Biochemist: Which surface of the target does the binder cover?

Structural biologist: A patch of helices and neighbouring strands on a NIPSNAP domain-containing protein from Chloroflexota. The structures and outcomes are all computed, and none rests on a binding measurement.

Biochemist: Here is the target: MAIVERRIFYGKVGKRHLLIAQMRELDGLFQQFRIPFKTRLMSDFNSGSTDRIIFETEYDNPGDLEAAEAGGFSNPEAEQTFSQWSAKLNDLILYAEVNHWQNQD

And the starting binder, a nanobody of 118 residues: QVKLEESGGGLVQAGGSLRLSCAASGRTSSIFETGWFRQTPGKERELVAAIESTLFITHYADSVKGRFTISRDNAKSTVYLQMNSLKPEDTAVYYCAAKLYGDDLDYWGPGTQVTVSS

The predicted pose of the binder on its target:
Amino acid sequence: MAIVERRIFYGKVGKRHLLIAQMRELDGLFQQFRIPFKTRLMSDFNSGSTDRIIFETEYDNPGDLEAAEAGGFSNPEAEQTFSQWSAKLNDLILYAEVNHWQNQD
Amino acid sequence: QVKLEESGGGLVQAGGSLRLSCAASGRTSSIFETGWFRQTPGKERELVAAIESTLFITHYADSVKGRFTISRDNAKSTVYLQMNSLKPEDTAVYYCAAKLYGDDLDYWGPGTQVTVSS
């Protein structure tokens, strides 16, 4: 059964477009380091929280996530690159939440 | 299972620096987040800093932002907390904790004392 990791980023006022661009850059980094996550990016639509965005990654099973962890994310070049990416994120958000869901389909 | 062991605590003068280490052993590839917590007597443990294993996203308590830095060394399965510009109010027992994929339980180290003298 697929596992979905949902991240909810609470963006700083006026940073929404930069936050969206930052998350699209992340997809490129997954490809660069051969991390096989299926991704989805959504922004808040027609509600009171227009600076909130959702980024989801999906894996077919927990073993795929553990393999990505042991492989691509453990690469020293990846650690540096993702750390630089995440440092830029701090200028765009107030905070983030993460949840894990198992598809029941 | 994962075991966590803290080191690097001790006594330091205000304005000084310490670096805490949290060495993980066992099923370390299942860890998705490692954090540092601290506790003073009679109070609840509070989050100090955390780092994610995949995206390296970091979180800091407001009271330590700009002074503390969390980082990882994946080759050593070790997470570090660099503590600079220490204040007496940073005095606490510091605990390392980890969250694992597919496990509802948090894993905790035994803790290390940090004492900041004025």

Numbering runs sequentially along each chain, with no antibody scheme. Each step alters the reference, the best design so far. Predict the consequence of G102->R, in CDR3, for target engagement.

Structural biologist: The starting binder can't be placed reliably, so G102 has no known partners. Engagement is predicted to strengthen, and this becomes the reference. A pose emerges with R102 against target P62. That contact alone explains little, though arginine may suit the glutamates nearby.

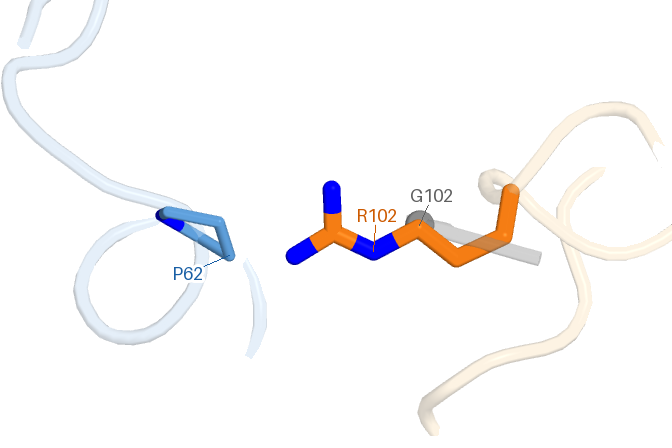
G102->R beside target P62, with the old side chain gray, the new one orange and target residues blue. Here and below, any dashes link polar atoms that lie close in one sampled model; the text counts only contacts that most of the models share.

Biochemist: After S29->A/F32->Y/R102->T, how well does this binder bind?

Structural biologist: In CDR1, S29 grazes target E66 and E69, and F32 rests on target V98 and H100; R102 meets target P62. The prediction is less well than before, with no dependable pose left. Losing the arginine is a plausible cause, but the three substitutions can't be separated.

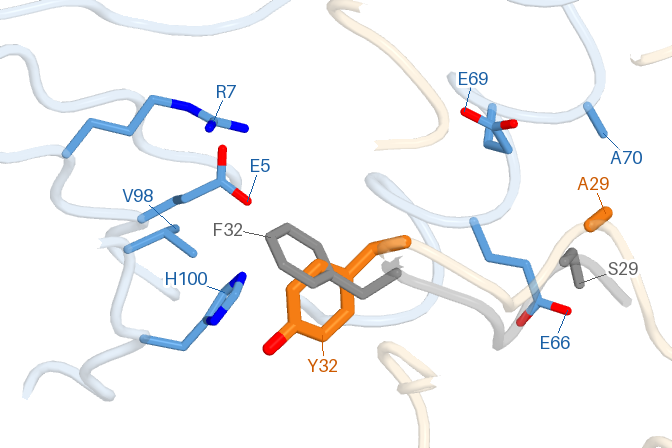
F32->Y and S29->A, with target residues including E66, E69, V98 and H100.

Biochemist: Is I31->N bad news for binding?

Structural biologist: I31, in CDR1, only brushes target E69. The predicted news is neither good nor bad, so isoleucine stays. N31 makes a backbone hydrogen bond to E69, and binder S53 also bonds to it, but binder R27 loses its salt bridge to target E66. Those changes may cancel.

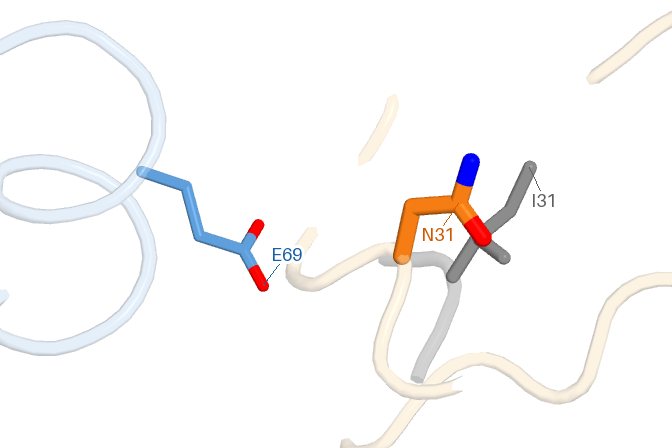
I31->N beside target E69.

Biochemist: Would E52->Q/H59->N/Y101->R strengthen the grip?

Structural biologist: In CDR2, E52 forms a salt bridge with target R7, and H59 skims target A96. In CDR3, Y101 lies against target L65 and H100. Yes, the modelled grip strengthens, and all three carry forward. Q52 hydrogen-bonds to R7, and N59 has no lasting partner. R101 keeps the tyrosine's contacts and adds salt bridges to target E5 and E69. That charge pairing is the likeliest benefit, though this step doesn't isolate it.

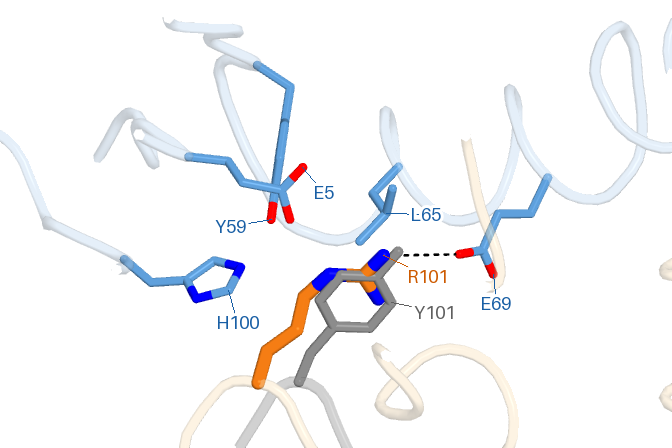
Y101->R among target E5, Y59, L65, E69 and H100.

Biochemist: Is the effect of F32->R/T54->N/T58->V on affinity positive, negative or null?

Structural biologist: F32 sits against target E5, V98 and H100. In CDR2, T54 contacts target F73, and T58 just reaches target N90. Negative, by prediction. R32 hydrogen-bonds to H100 but leaves E5 and V98. N54 keeps F73 and bonds to target E5, R7 and E69, while V58 remains marginal. The new hydrogen bonds may not repay the lost phenyl packing, since polar groups must shed water to form them.

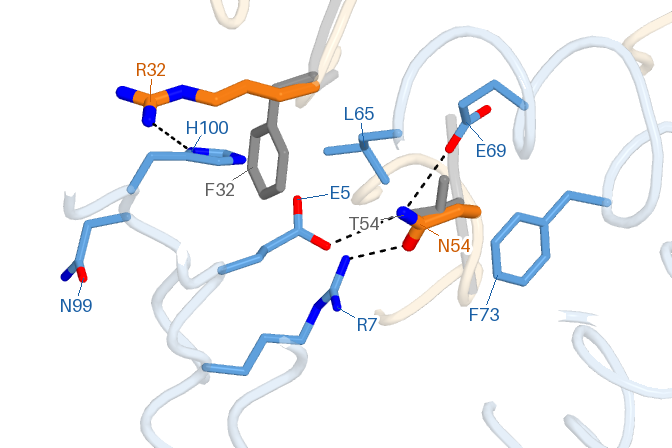
T54->N and F32->R, with target residues including E5, R7, E69, F73 and H100.

Biochemist: Tell me if L55->W compromises binding.

Structural biologist: L55, in CDR2, nestles among target R7, L26, F30, F73 and F82. Yes, predicted binding is severely compromised, and the binder can no longer be placed with confidence. Tryptophan is hydrophobic too, so I infer that its broad, rigid rings are too big for this pocket.

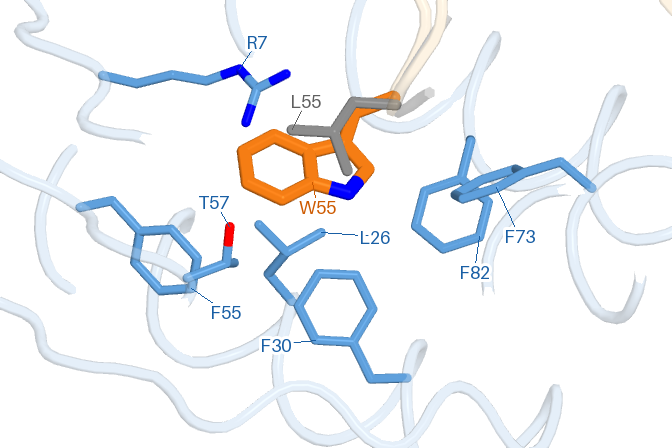
L55->W, with target residues including R7, L26, F30, F73 and F82.

Biochemist: What do you predict for engagement with T58->H/R101->H?

Structural biologist: T58 hardly meets target N90, while R101 pairs with target E5 and E69 and leans on L65 and H100. Probably weaker engagement, so neither is kept. H58 gains hydrogen bonds to target S86 and N90, but H101 retains only L65. Histidine is shorter than arginine and mostly uncharged, and the missing salt bridges likely outweigh the gains.

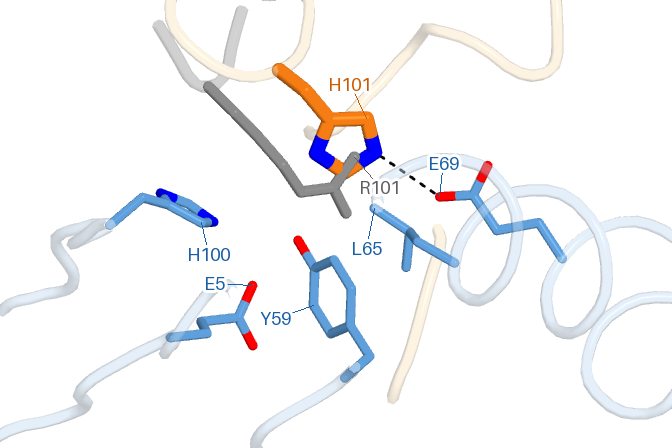
R101->H among target E5, Y59, L65, E69 and H100.

Biochemist: How well does it bind after S53->Y?

Structural biologist: S53, in CDR2, hydrogen-bonds to target E69. It is expected to bind less well. Y53 makes only glancing contact with E69, and binder F32 and I57 slip off target E5 and S86, respectively. The bulky ring may be nudging the loops out of place.

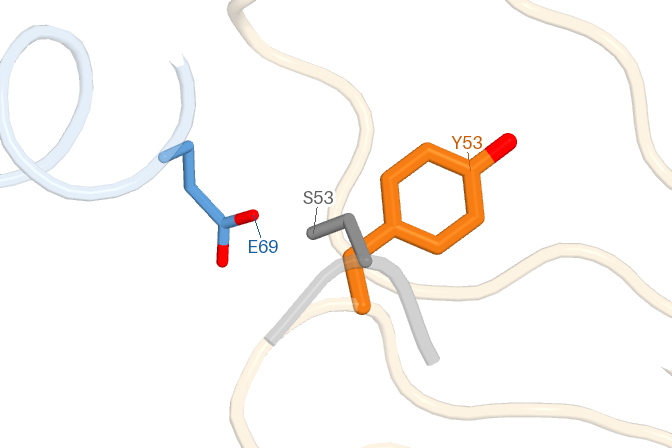
S53->Y beside target E69.

Biochemist: Is S29->A on its own bad news?

Structural biologist: In this reference, S29 touches target E66 and hydrogen-bonds to it. Neither good nor bad, in the prediction, and serine stays. A29 keeps the contact without the bond, so the hydroxyl seems dispensable. That shifts suspicion for the earlier triple substitution toward F32->Y or R102->T, although the background differed.

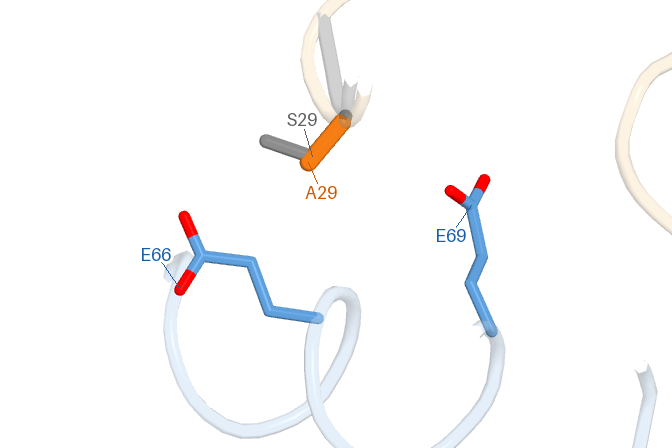
S29->A near target E66 and E69.

Biochemist: Would F56->Q tighten the binder's hold?

Structural biologist: F56, in CDR2, lies across target F73, E79 and F82, with a backbone hydrogen bond to target S86. No, computed binding stays roughly where it was, and the reference is unchanged. Q56 keeps that bond, touches target S83 and hydrogen-bonds to the backbone of E79. Polar contacts can apparently make up for the ring here.

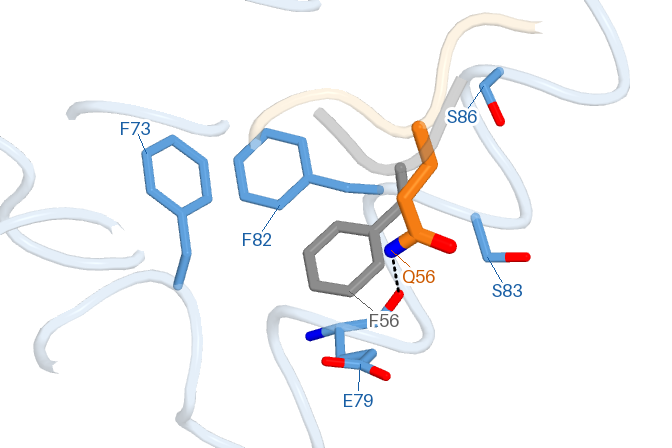
F56->Q among target F73, E79, F82, S83 and S86.

Biochemist: Is S53->G/L55->E positive, negative or null for affinity?

Structural biologist: S53 bonds to target E69, and L55 fills the pocket lined by target L26, F30, F73 and F82. The predicted effect is strongly negative, and no reliable pose remains. Burying a carboxylate among those nonpolar residues should be costly, even with target R7 close by. Glycine may also loosen the loop, so the blame is uncertain.

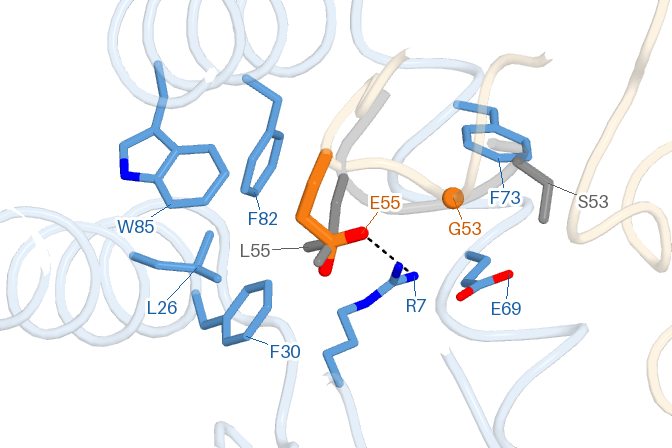
L55->E and S53->G, with target residues including R7, L26, F30, E69, F73 and F82.

Biochemist: Tell me whether T54->H harms binding.

Structural biologist: T54 rests against target F73. It doesn't; predicted binding strengthens, and H54 joins the reference. It contacts the same F73, perhaps with a better fit between rings. Around it, binder S30 replaces S53 in bonding to target E69, binder F56 reaches target S83, and binder I57 trades target S86 for F9. The gain could come from that resettling too.

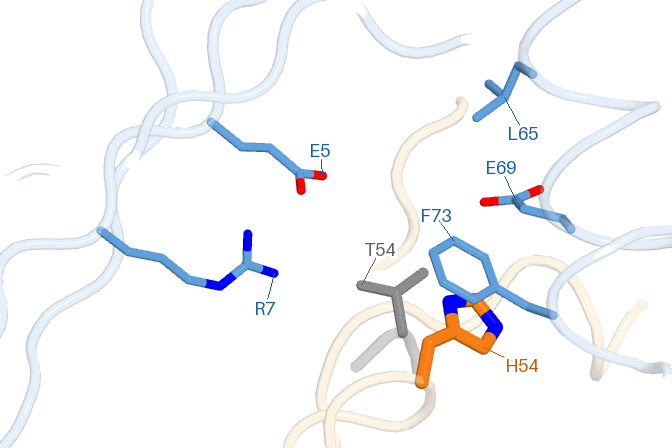
T54->H among target E5, R7, L65, E69 and F73.

Biochemist: Predict how engagement responds to R101->Y, which restores the starting residue.

Structural biologist: R101 forms salt bridges with target E5 and E69 and contacts target F37, Y59 and L65, though it sits near the like charge of target R7. Engagement is expected to weaken, so arginine stays. Y101 touches L65 and H100 but cannot form salt bridges. This substitution isolates the position, and suggests that pairing with the glutamates is worth any repulsion from R7.

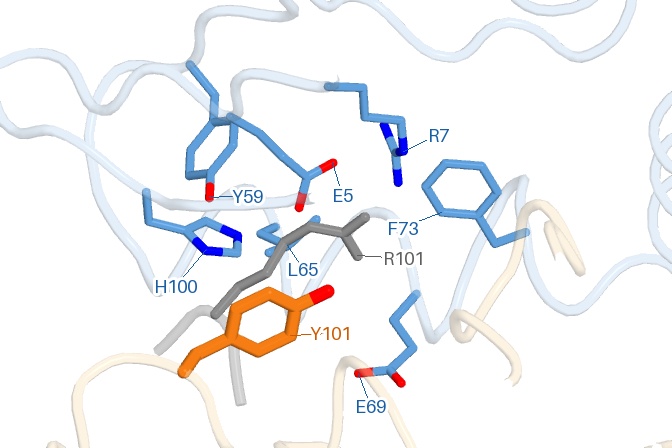
R101->Y, with target residues including E5, R7, L65, E69 and H100.

Biochemist: After S29->K/S30->Y, how well does it bind?

Structural biologist: S29 now only grazes target E69, and its CDR1 neighbour S30 hydrogen-bonds to that glutamate. Better than before, by prediction, and both are kept. K29 reaches target A70, while Y30 lies along target E66 and E69 and hydrogen-bonds to E66. The longer side chains probably cover more of the helix. The lysine makes no salt bridge, and neither substitution can take sole credit.

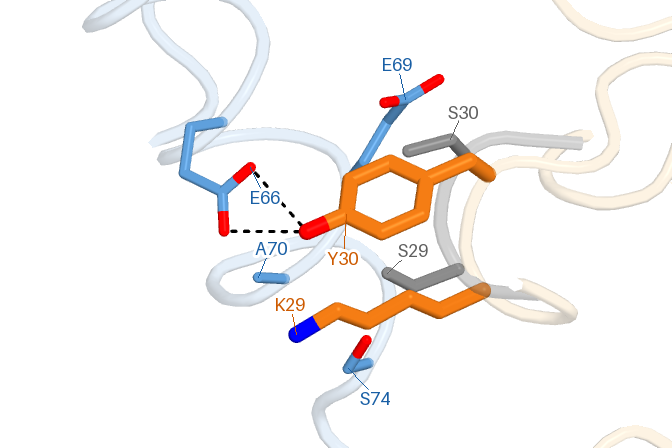
S30->Y and S29->K near target E66, E69, A70 and S74.

Biochemist: Is L105->S bad news for the binder?

Structural biologist: L105, in CDR3, has no persistent contact with the target. Yes, the prediction is bad news. S105 has none either, yet binder Y30 loses its packing against target E66 and E69, and binder L55 leaves target F73. The leucine may support the loops from within the nanobody, but the contacts don't establish that.

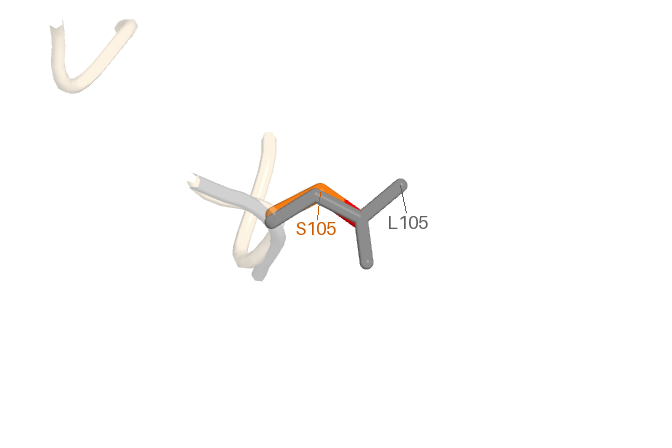
L105->S, with the old binder laid onto the new pose and no target residue close enough to draw.

Biochemist: Would F56->I/I57->V/R101->G strengthen the grip?

Structural biologist: F56 covers target E79, F82 and S83. I57, also in CDR2, fits against target F9, W85 and L89, and R101 holds target E5 and E69. No, the modelled grip weakens sharply, leaving no trustworthy pose. Glycine removes the salt bridges while both CDR2 side chains shrink. The losses may compound, but their shares are unknown.

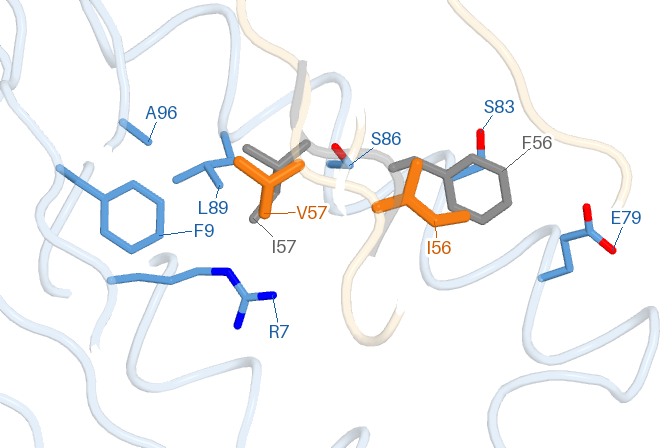
I57->V and F56->I, with target residues including F9, E79, S83, S86 and L89.

Biochemist: And F56->L alone: positive, negative or null?

Structural biologist: F56 has those same partners, plus its backbone bond to target S86. The computed effect is negative. L56 keeps them all, so its own contacts don't explain the result. Binder Y30 and H54 stop packing against target E69, and binder L55 loses target F73, hinting at a shifted pose. Since glutamine was tolerated earlier, hydrophobicity alone doesn't seem to govern this position.

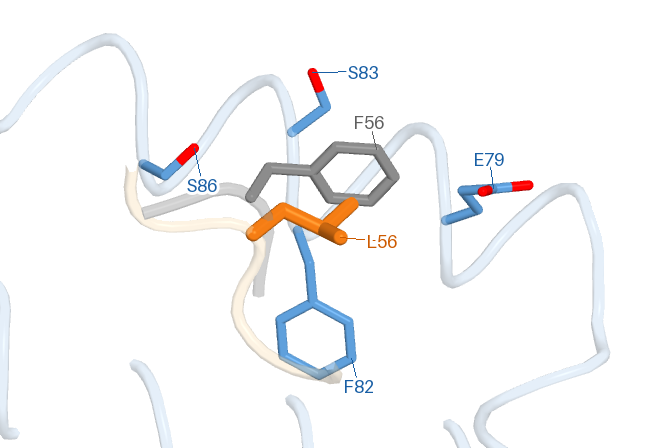
F56->L among target E79, F82, S83 and S86.

Biochemist: Tell me if Q52->E/D106->S compromises binding.

Structural biologist: Q52 hydrogen-bonds to target R7, and D106, in CDR3, has no stable target partner. It doesn't; binding is predicted to strengthen, and both are kept. E52 restores the salt bridge to R7, while S106 stays clear of the target. The ion pair is the obvious candidate, but removing an aspartate could also help near an acidic surface.

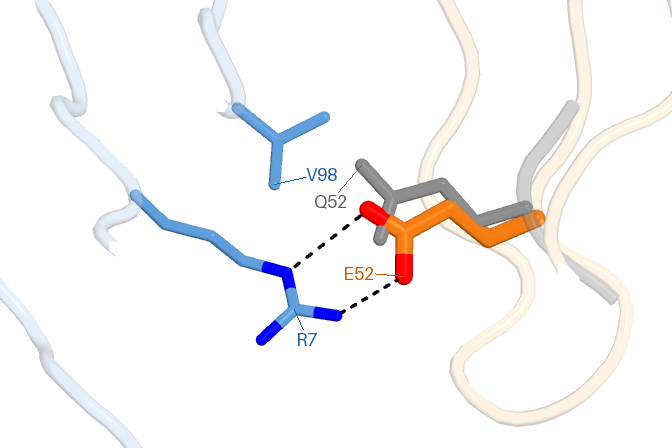
Q52->E beside target R7 and V98.

Biochemist: Which design is best overall?

Structural biologist: That one. It has a confidently modelled interface and is predicted to bind far better than the start. It carries S29->K/S30->Y/T54->H/H59->N/Y101->R/G102->R/D106->S, with position 52 back at glutamate.

Its sequence is: QVKLEESGGGLVQAGGSLRLSCAASGRTKYIFETGWFRQTPGKERELVAAIESHLFITNYADSVKGRFTISRDNAKSTVYLQMNSLKPEDTAVYYCAAKLRRDDLSYWGPGTQVTVSS

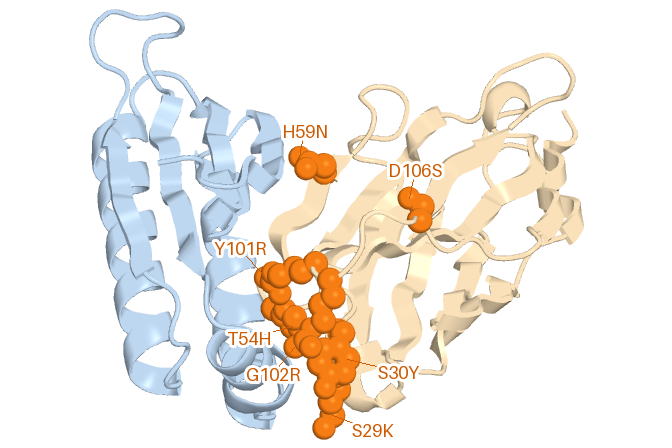
The whole final complex, with the target pale blue, the binder pale orange and the side chains that differ from the start as orange spheres.

Biochemist: So what does this target want from a binder?

Structural biologist: The predictions favor a hydrophobic anchor surrounded by matched charges. CDR2 supplies the anchor, with leucine at 55 in the pocket of target L26, F30, F73 and F82. Histidine at 54 meets target F73, and isoleucine at 57 meets target F9, W85 and L89. Position 56 takes phenylalanine or, in the one background tried, glutamine.

For charge, they favor arginine at 101 for target E5 and E69, and at 102, which ends up pairing with target E66 and E69. Glutamate at 52 probably suits target R7. In CDR1, lysine at 29 and tyrosine at 30 together cover the helix around target E66 and A70, while phenylalanine at 32 lies against target V98 and H100.

They argue against tryptophan and probably a charge at 55, tyrosine at 53, leucine at 56, and giving up either CDR3 arginine. Even binder L105, away from the interface, seems worth keeping, and extra hydrogen bonds are no guarantee of better predicted binding.